# Nanobody replacements against a MarR family regulator

The target was a MarR family transcriptional regulator from Pseudanabaena.

Target sequence: MDTSPTANSSLSSSIGSSIGSSIASSRISHHICANRILDVVPAVMRCIHAEVRQQKSTCLTIPQLRSLDFLKTNAGVSLAELADYLGISSASASTMIERLVQKELVTRTVDPNLKRQVILNLTASGEEHLQQVLQETSDRLADKLEQITLEQILQLINGLGELHQIFMGCGVDPRVVSPIRRISSR

Starting nanobody, numbered sequentially along the chain: EVQLQASGGGLVQAGGSLRLSCAASGSTSLIFQMAWYRQSPGKERELVAKSVFTLTDYADSVKGRFTISNDAAKNTVDLQMNSLKPEDTAVYYCNAKKGGLFTGGLSSKEVWGQGTQVTVSS

The two are predicted to dock like this:
Amino acid sequence: MDTSPTANSSLSSSIGSSIGSSIASSRISHHICANRILDVVPAVMRCIHAEVRQQKSTCLTIPQLRSLDFLKTNAGVSLAELADYLGISSASASTMIERLVQKELVTRTVDPNLKRQVILNLTASGEEHLQQVLQETSDRLADKLEQITLEQILQLINGLGELHQIFMGCGVDPRVVSPIRRISSR
Amino acid sequence: EVQLQASGGGLVQAGGSLRLSCAASGSTSLIFQMAWYRQSPGKERELVAKSVFTLTDYADSVKGRFTISNDAAKNTVDLQMNSLKPEDTAVYYCNAKKGGLFTGGLSSKEVWGQGTQVTVSS
Repeated sequence: MDTSPTANSSLSSSIGSSIGSSIASSRISHHICANRILDVVPAVMRCIHAEVRQQKSTCLTIPQLRSLDFLKTNAGVSLAELADYLGISSASASTMIERLVQKELVTRTVDPNLKRQVILNLTASGEEHLQQVLQETSDRLADKLEQITLEQILQLINGLGELHQIFMGCGVDPRVVSPIRRISSR
Repeated sequence: EVQLQASGGGLVQAGGSLRLSCAASGSTSLIFQMAWYRQSPGKERELVAKSVFTLTDYADSVKGRFTISNDAAKNTVDLQMNSLKPEDTAVYYCNAKKGGLFTGGLSSKEVWGQGTQVTVSS
């Protein structure tokens, strides 16, 4: 006679315990991962910004580069929209844009249909300059990644893919997209 | 500039297989998604399969028959199509999404390759 009291007791306890433990363990693992994100991602971003600032080939500040990057994907942007994106006053945005126009990286025109609102567009030169900064930043990041093995790089790429899927679309600031533009961008 | 070159289309009998390939060249930094779409005559273009970094997703109509594979080092994405059916007949398009330096994928541009004809005869 096969008496497996341990098996029967384990099964009943294991089902209830396993379900509850899996849920609790999954929740703890989510918090651990969240804390790692909070610890690591800001440091990575600081490193990226430092690499951009150290590039001798660029004469542009981080806010100016963010402006070019925003204009690359958002044609016909108003000065107010850019200011909201950057989190600065319209006056500060106007001063910064004036310098970018002088460098022929941005065009500034007046839209007669929008109460003479200033409209900003990226030039071909501005797009080329932005692409150069991206390439140099990527090269410098790749140099830092030489410290780890190919297997570790592949693990990182996979983990970044998971983060991308989870957080894609997160942090869209309503200040950046007007109701009209928000509708049209869909 | 990113350029996409699709290849591998052709004529195949039902139940047969084809492998499509799409290579991205030029300014390929910040490409975060590559995908295959298809369009049959008189229908809207539809997503067939996509690869986001290493994560894959498929249209229900092709699950279990089609496999997307990504080679990030070469910036290529292949679509292995098995157990082909006449309803798989379409022009297949390669697509890529590229983000910005400071916006990531939130403000992305799409790039399309030339279509390649796949014809499945009964």

All structures and binding effects described here were model predictions, and experiments might show otherwise.

## Ser29Trp + Lys98Gln

Ser29Trp in CDR1 and Lys98Gln in CDR3 gave a mutant expected to be a stronger binder than the starting nanobody, which could not be placed reliably on the target. Trp29 lay against target residues Gln131, Leu134, Gln135 and Ser138, while Gln98 only grazed the target's Lys72 and Thr73. A broad indole plausibly suited this helical surface, although neither replacement was tested alone. The mutant became the working design.

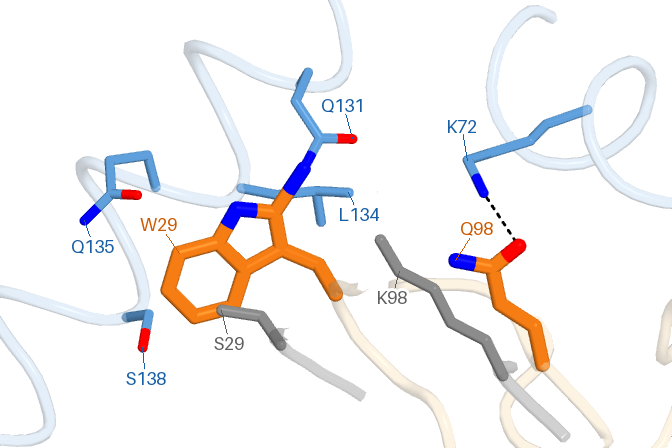
Ser29Trp + Lys98Gln, with old side chains in gray, new ones in orange, and target residues Lys72, Gln131, Leu134, Gln135 and Ser138 in blue. These views use one predicted model apiece and draw its polar contacts as dashes; a bond that most other predictions lack is treated as absent in the text.

## Gly100Leu + Ser107Glu

The CDR3 mutant Gly100Leu + Ser107Glu was expected to be a comparable binder and was not kept. In a shifted pose, Leu100 met the target's Phe70 and Tyr85, and Glu107 rested on that tyrosine too. Ser107's hydrogen bonds to target Thr73 and Asn74 disappeared, as did binder Phe102's backbone bond to target Asp69. Gains and losses apparently cancelled.

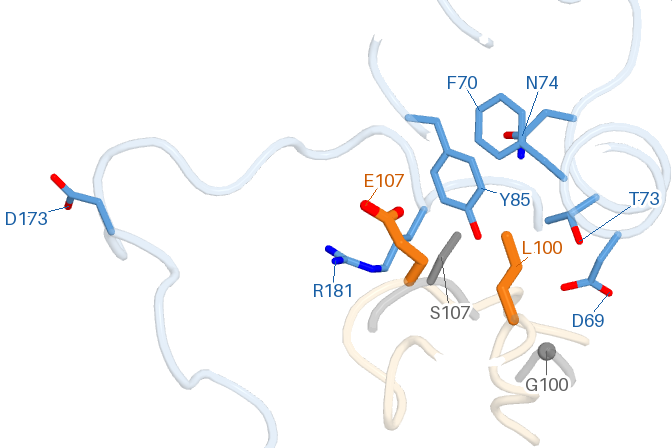
Gly100Leu + Ser107Glu near target residues including Asp69, Phe70, Thr73, Asn74 and Tyr85.

## Leu55Arg + Phe102Ile

With Leu55Arg in CDR2 and Phe102Ile in CDR3, the nanobody was expected to be a far weaker binder. Leu55 had touched the target's Gly161 and Glu162, and Phe102 had nestled among its His49, Ile62, Leu65, Arg66 and Asp69. A smaller, branched isoleucine might have filled that site poorly, but the mutant had no reliable pose to examine. It was discarded.

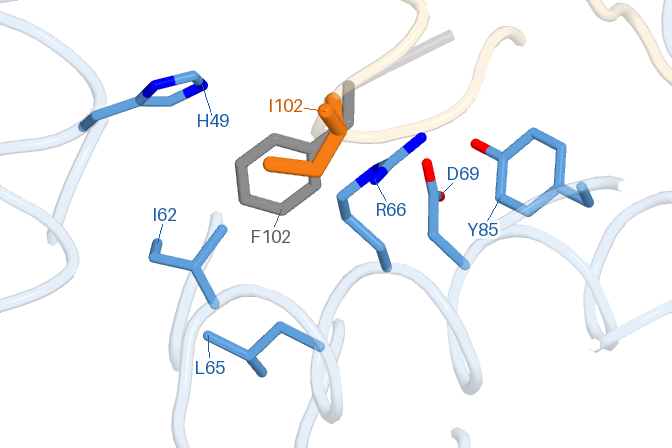
Phe102Ile with target residues His49, Ile62, Leu65, Arg66, Asp69 and Tyr85.

## Phe32Gln + Phe102Trp

Phe32Gln in CDR1 and Phe102Trp in CDR3 produced what was expected to be a much weaker binder, and the working design stood. No dependable complex emerged. Glutamine removed a ring that had leaned on target His164, whereas tryptophan kept position 102 aromatic but enlarged it. This pair alone could not show which replacement was responsible.

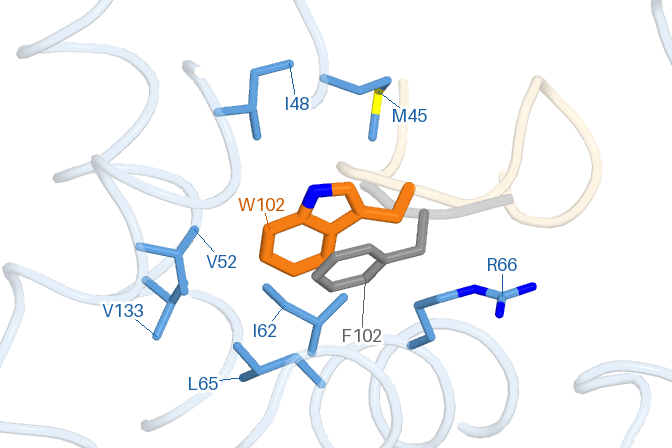
Phe102Trp with target residues including Met45, Ile48, Ile62, Leu65 and Arg66.

## Leu106Gly

Leu106Gly, in CDR3, was expected to make neither a stronger nor a weaker binder and was not retained. Leucine had only skimmed the target around Phe167 and Gly171, and glycine brushed its Met168. Binder Thr54 also lost contact with target Ile157. The leucine side chain seemed to contribute little from this marginal position.

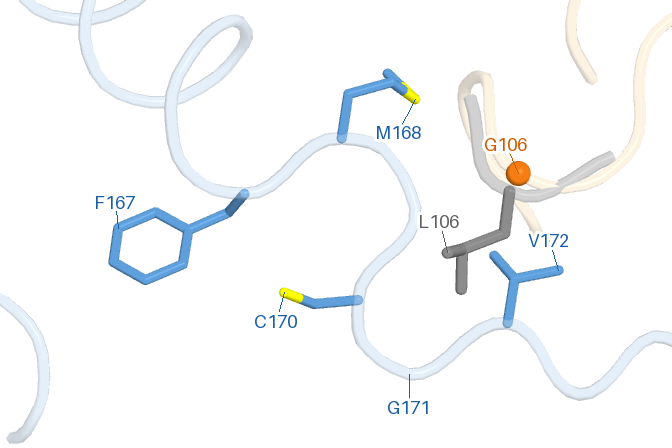
Leu106Gly beside target residues Phe167, Met168, Cys170, Gly171 and Val172.

## Phe53Leu + Phe102Asn

The mutant carrying Phe53Leu in CDR2 and Phe102Asn in CDR3 was expected to be a far weaker binder. It had no trustworthy pose and was dropped. Phe53 had covered the target's Leu160, Gly161 and His164, and leucine preserved its hydrophobic character. Small, polar asparagine was the sharper departure, suggesting, without proving, that position 102 needed a broad ring.

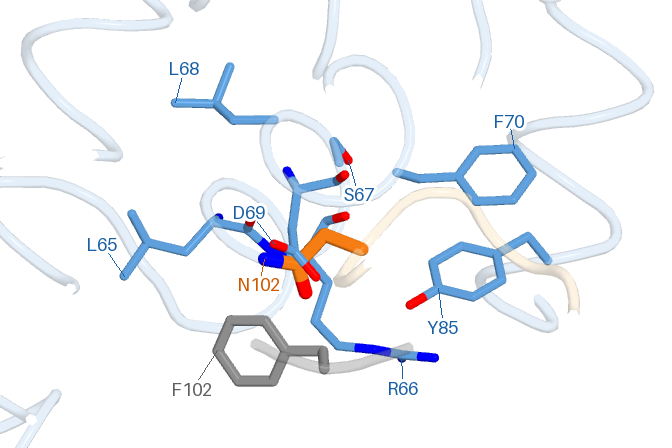
Phe102Asn laid onto the earlier design's pose, with target residues Leu65 through Phe70 and Tyr85.

## Phe53Ile + Leu55Arg

Combining Phe53Ile and Leu55Arg in CDR2 was expected to give a stronger binder. Ile53 held on to target Gly161 and His164, though not Leu160. Arg55 lay along the target's Glu162 and Gln165, forming a salt bridge to the glutamate that leucine could not make. Charge pairing may have helped, but its share was not isolated.

Both replacements entered the working design. Arginine's acceptability here also pointed to Phe102Ile as the likelier problem in Leu55Arg + Phe102Ile.

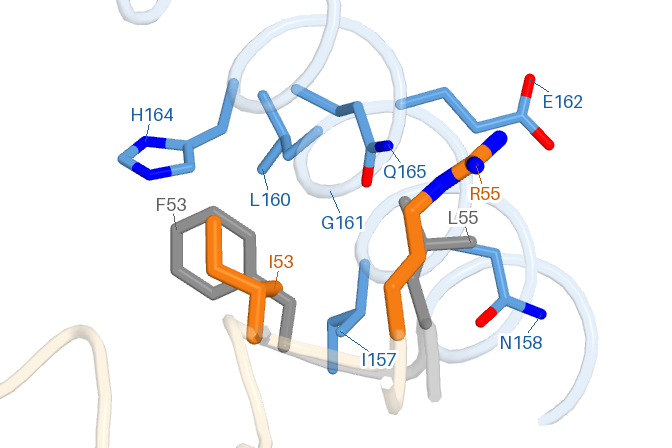
Phe53Ile + Leu55Arg with target residues including Leu160, Gly161, Glu162, His164 and Gln165.

## Phe32Ala + Leu106Ile

After Phe32Ala in CDR1 and Leu106Ile in CDR3, the nanobody was expected to be a much weaker binder. It could not be positioned with confidence and was rejected. Leu106 was peripheral and had already tolerated glycine, so suspicion fell on position 32. Alanine could not reproduce the ring's surface against target His164, or any support it gave the binder's own loops.

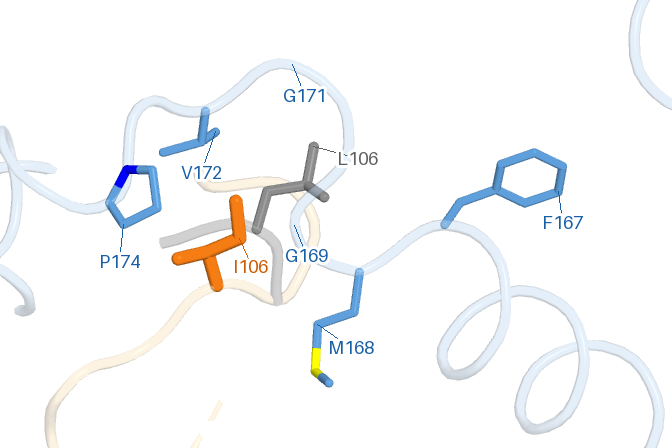
Leu106Ile near target residues including Phe167, Met168, Gly171 and Pro174.

## Ser27Asp + Leu106Pro

Ser27Asp in CDR1 with Leu106Pro in CDR3 was expected to yield a weaker binder. Asp27 stayed against target Gln131 but exchanged serine's hydrogen bond to it for a salt bridge with target Lys72. Binder Gln98 lost its contact with that lysine, and binder Val52 left target His164, although other contacts formed. Pro106 remained marginal. The cost of desolvating aspartate, or proline's constraint on the loop, may have outweighed the gains. Neither was kept.

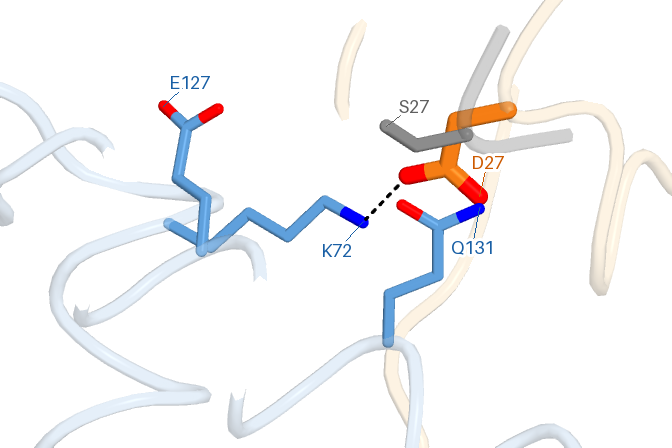
Ser27Asp with target residues Lys72, Glu127 and Gln131.

## Phe32Tyr

The single CDR1 mutant Phe32Tyr was expected to be a weaker binder and was set aside. Tyrosine still met target His164, while binder Ser107 lost its hydrogen bond to target Asn74. The local contacts did not explain the decline, but even an added hydroxyl was disfavored at position 32.

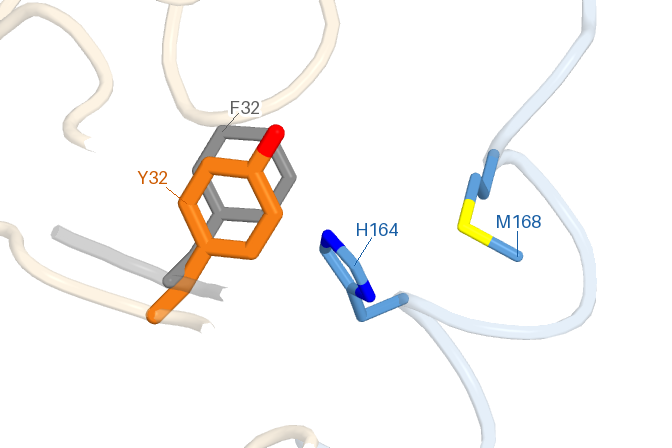
Phe32Tyr beside target residues His164 and Met168.

## Ser27Asn + Ser107Gly

Ser27Asn in CDR1 and Ser107Gly in CDR3 left a mutant expected to be a far weaker binder, with no credible pose. Ser27 had hydrogen-bonded to the target's Gln131, and Ser107 to its Thr73 and Asn74. Asparagine altered the reach of one polar group, while glycine removed the other and probably loosened the loop. Either could have mattered, and both serines stayed.

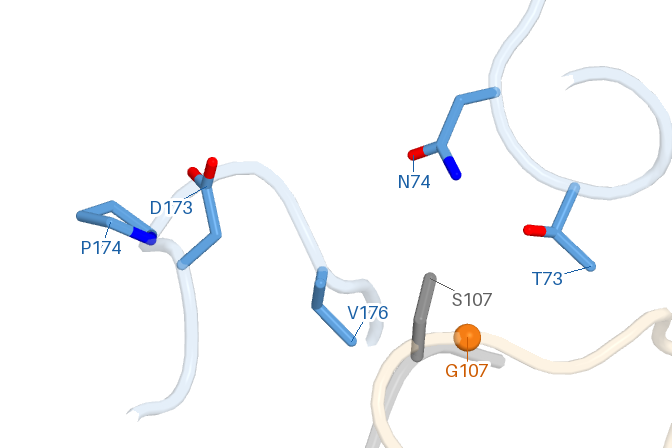
Ser107Gly with target residues Thr73, Asn74, Asp173, Pro174 and Val176.

## Thr28Val + Arg55Asn

With Thr28Val in CDR1 and Arg55Asn in CDR2, the mutant was expected to be about as strong a binder as the working design, which was retained. Neither residue at position 28 touched the target consistently. Asn55 gave up the salt bridge to target Glu162 but hydrogen-bonded to neighboring Gln165, suggesting that a neutral polar side chain could also serve.

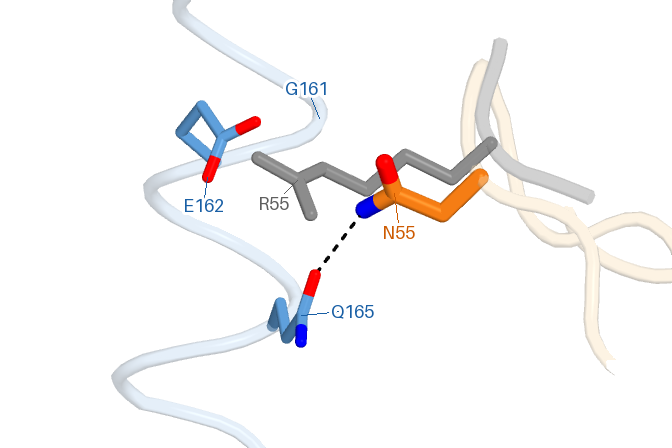
Arg55Asn with target residues Gly161, Glu162 and Gln165.

## Phe102Trp + Lys109Arg

The CDR3 pair Phe102Trp + Lys109Arg was expected to make a stronger binder and joined the working design. Trp102 kept phenylalanine's contacts, reached target Ile62, and added a hydrogen bond to target His49 and a backbone hydrogen bond with target Tyr85. Where Lys109 had only brushed the target's Lys72 and Thr73, arginine settled against them and formed a salt bridge with its Glu127. Binder Leu101 and Thr103 gained contacts as well.

The larger indole, with its NH donor, and the broad guanidinium group could both have contributed. The result also implicated Phe32Gln in the earlier decline of Phe32Gln + Phe102Trp.

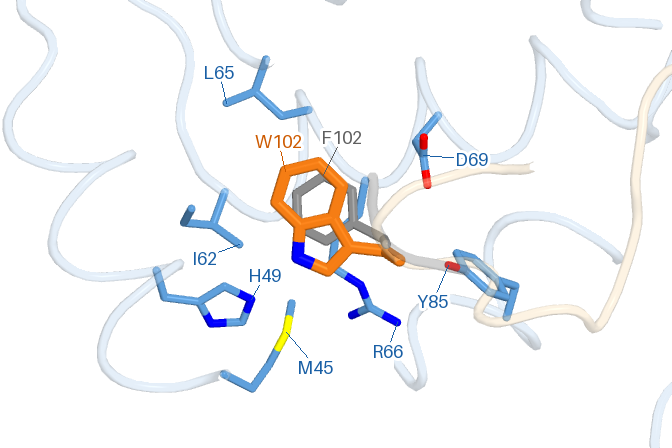
Phe102Trp among target residues Met45, His49, Ile62, Leu65, Arg66, Asp69 and Tyr85.

## Trp29Phe + Leu106Gly

Trp29Phe in CDR1 and Leu106Gly in CDR3 were expected to give a binder of similar strength and were not carried forward. Phenylalanine covered the same target residues as tryptophan and added a backbone hydrogen bond with target Gln131. Gly106 stayed at the fringe. The smaller aromatic ring appeared sufficient at position 29.

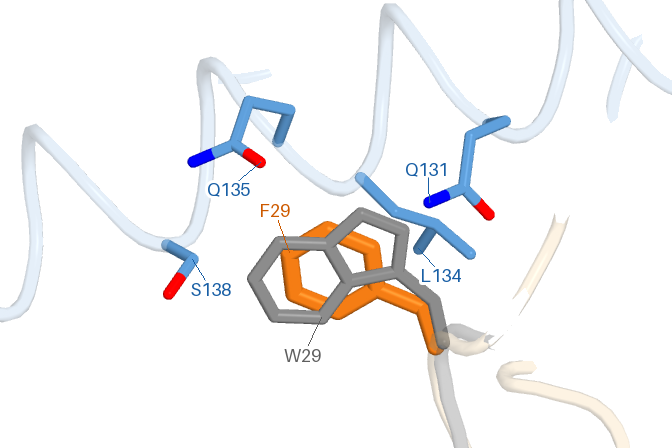
Trp29Phe with target residues Gln131, Leu134, Gln135 and Ser138.

## Leu30Gly

The CDR1 mutant Leu30Gly was expected to be a stronger binder and became the working design. Leu30 had rested on target Leu134, whereas glycine made no lasting contact, and binder Trp102 now reached Leu134 instead. Binder Trp29 stopped lying against the target's Gln131, Gln135 and Ser138 but gained a backbone hydrogen bond with Gln131, as binder Gly99 did with target Lys72. Less bulk or greater backbone freedom may have let both loops settle more favorably.

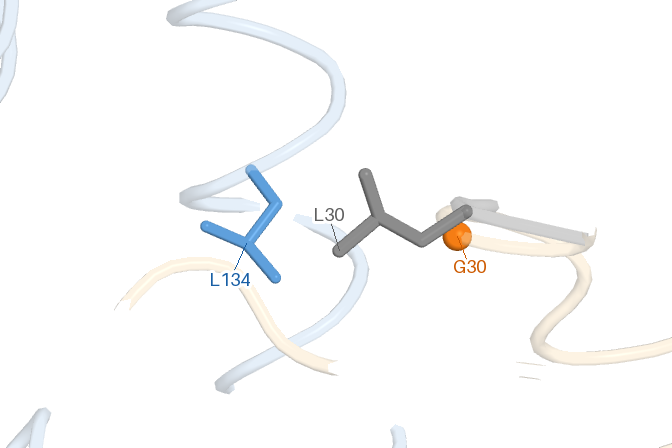
Leu30Gly beside target residue Leu134.

## What the predictions favored

The best design carried Ser29Trp + Leu30Gly + Phe53Ile + Leu55Arg + Lys98Gln + Phe102Trp + Lys109Arg and was expected to be a far stronger binder than the start, with a confidently modelled interface.

Its sequence: EVQLQASGGGLVQAGGSLRLSCAASGSTWGIFQMAWYRQSPGKERELVAKSVITRTDYADSVKGRFTISNDAAKNTVDLQMNSLKPEDTAVYYCNAKQGGLWTGGLSSREVWGQGTQVTVSS

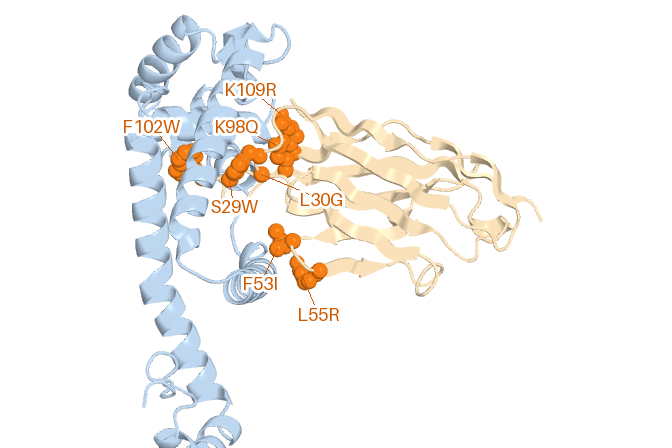
The whole final complex, with the target in pale blue, the binder in pale orange and side chains that differ from the start as orange spheres.

The predictions favored a large aromatic residue at binder position 102, set among the target's His49, Ile62, Leu65, Arg66, Asp69 and Leu134. Backbone hydrogen bonds tied binder residues 101 to 103 to Asp69. Further along CDR3, Ser107 offered a small polar group to target Thr73 and Asn74, and Arg109 a positive charge to target Glu127.

In CDR1, the preferred pattern was serine at 27, an aromatic ring at 29, glycine at 30 and phenylalanine at 32. In CDR2, it was hydrophobic isoleucine at 53 against target Gly161 and His164, with arginine or asparagine at 55 reaching target Gln165. Most of these preferences were inferred from paired replacements.

Leucine at binder position 106 appeared to add little, and a new salt bridge did not guarantee a predicted gain. The predictions argued against nonaromatic residues at 102, any tested substitute for Phe32 and, less certainly, replacing Ser27, putting proline at 106 or reducing Ser107 to glycine.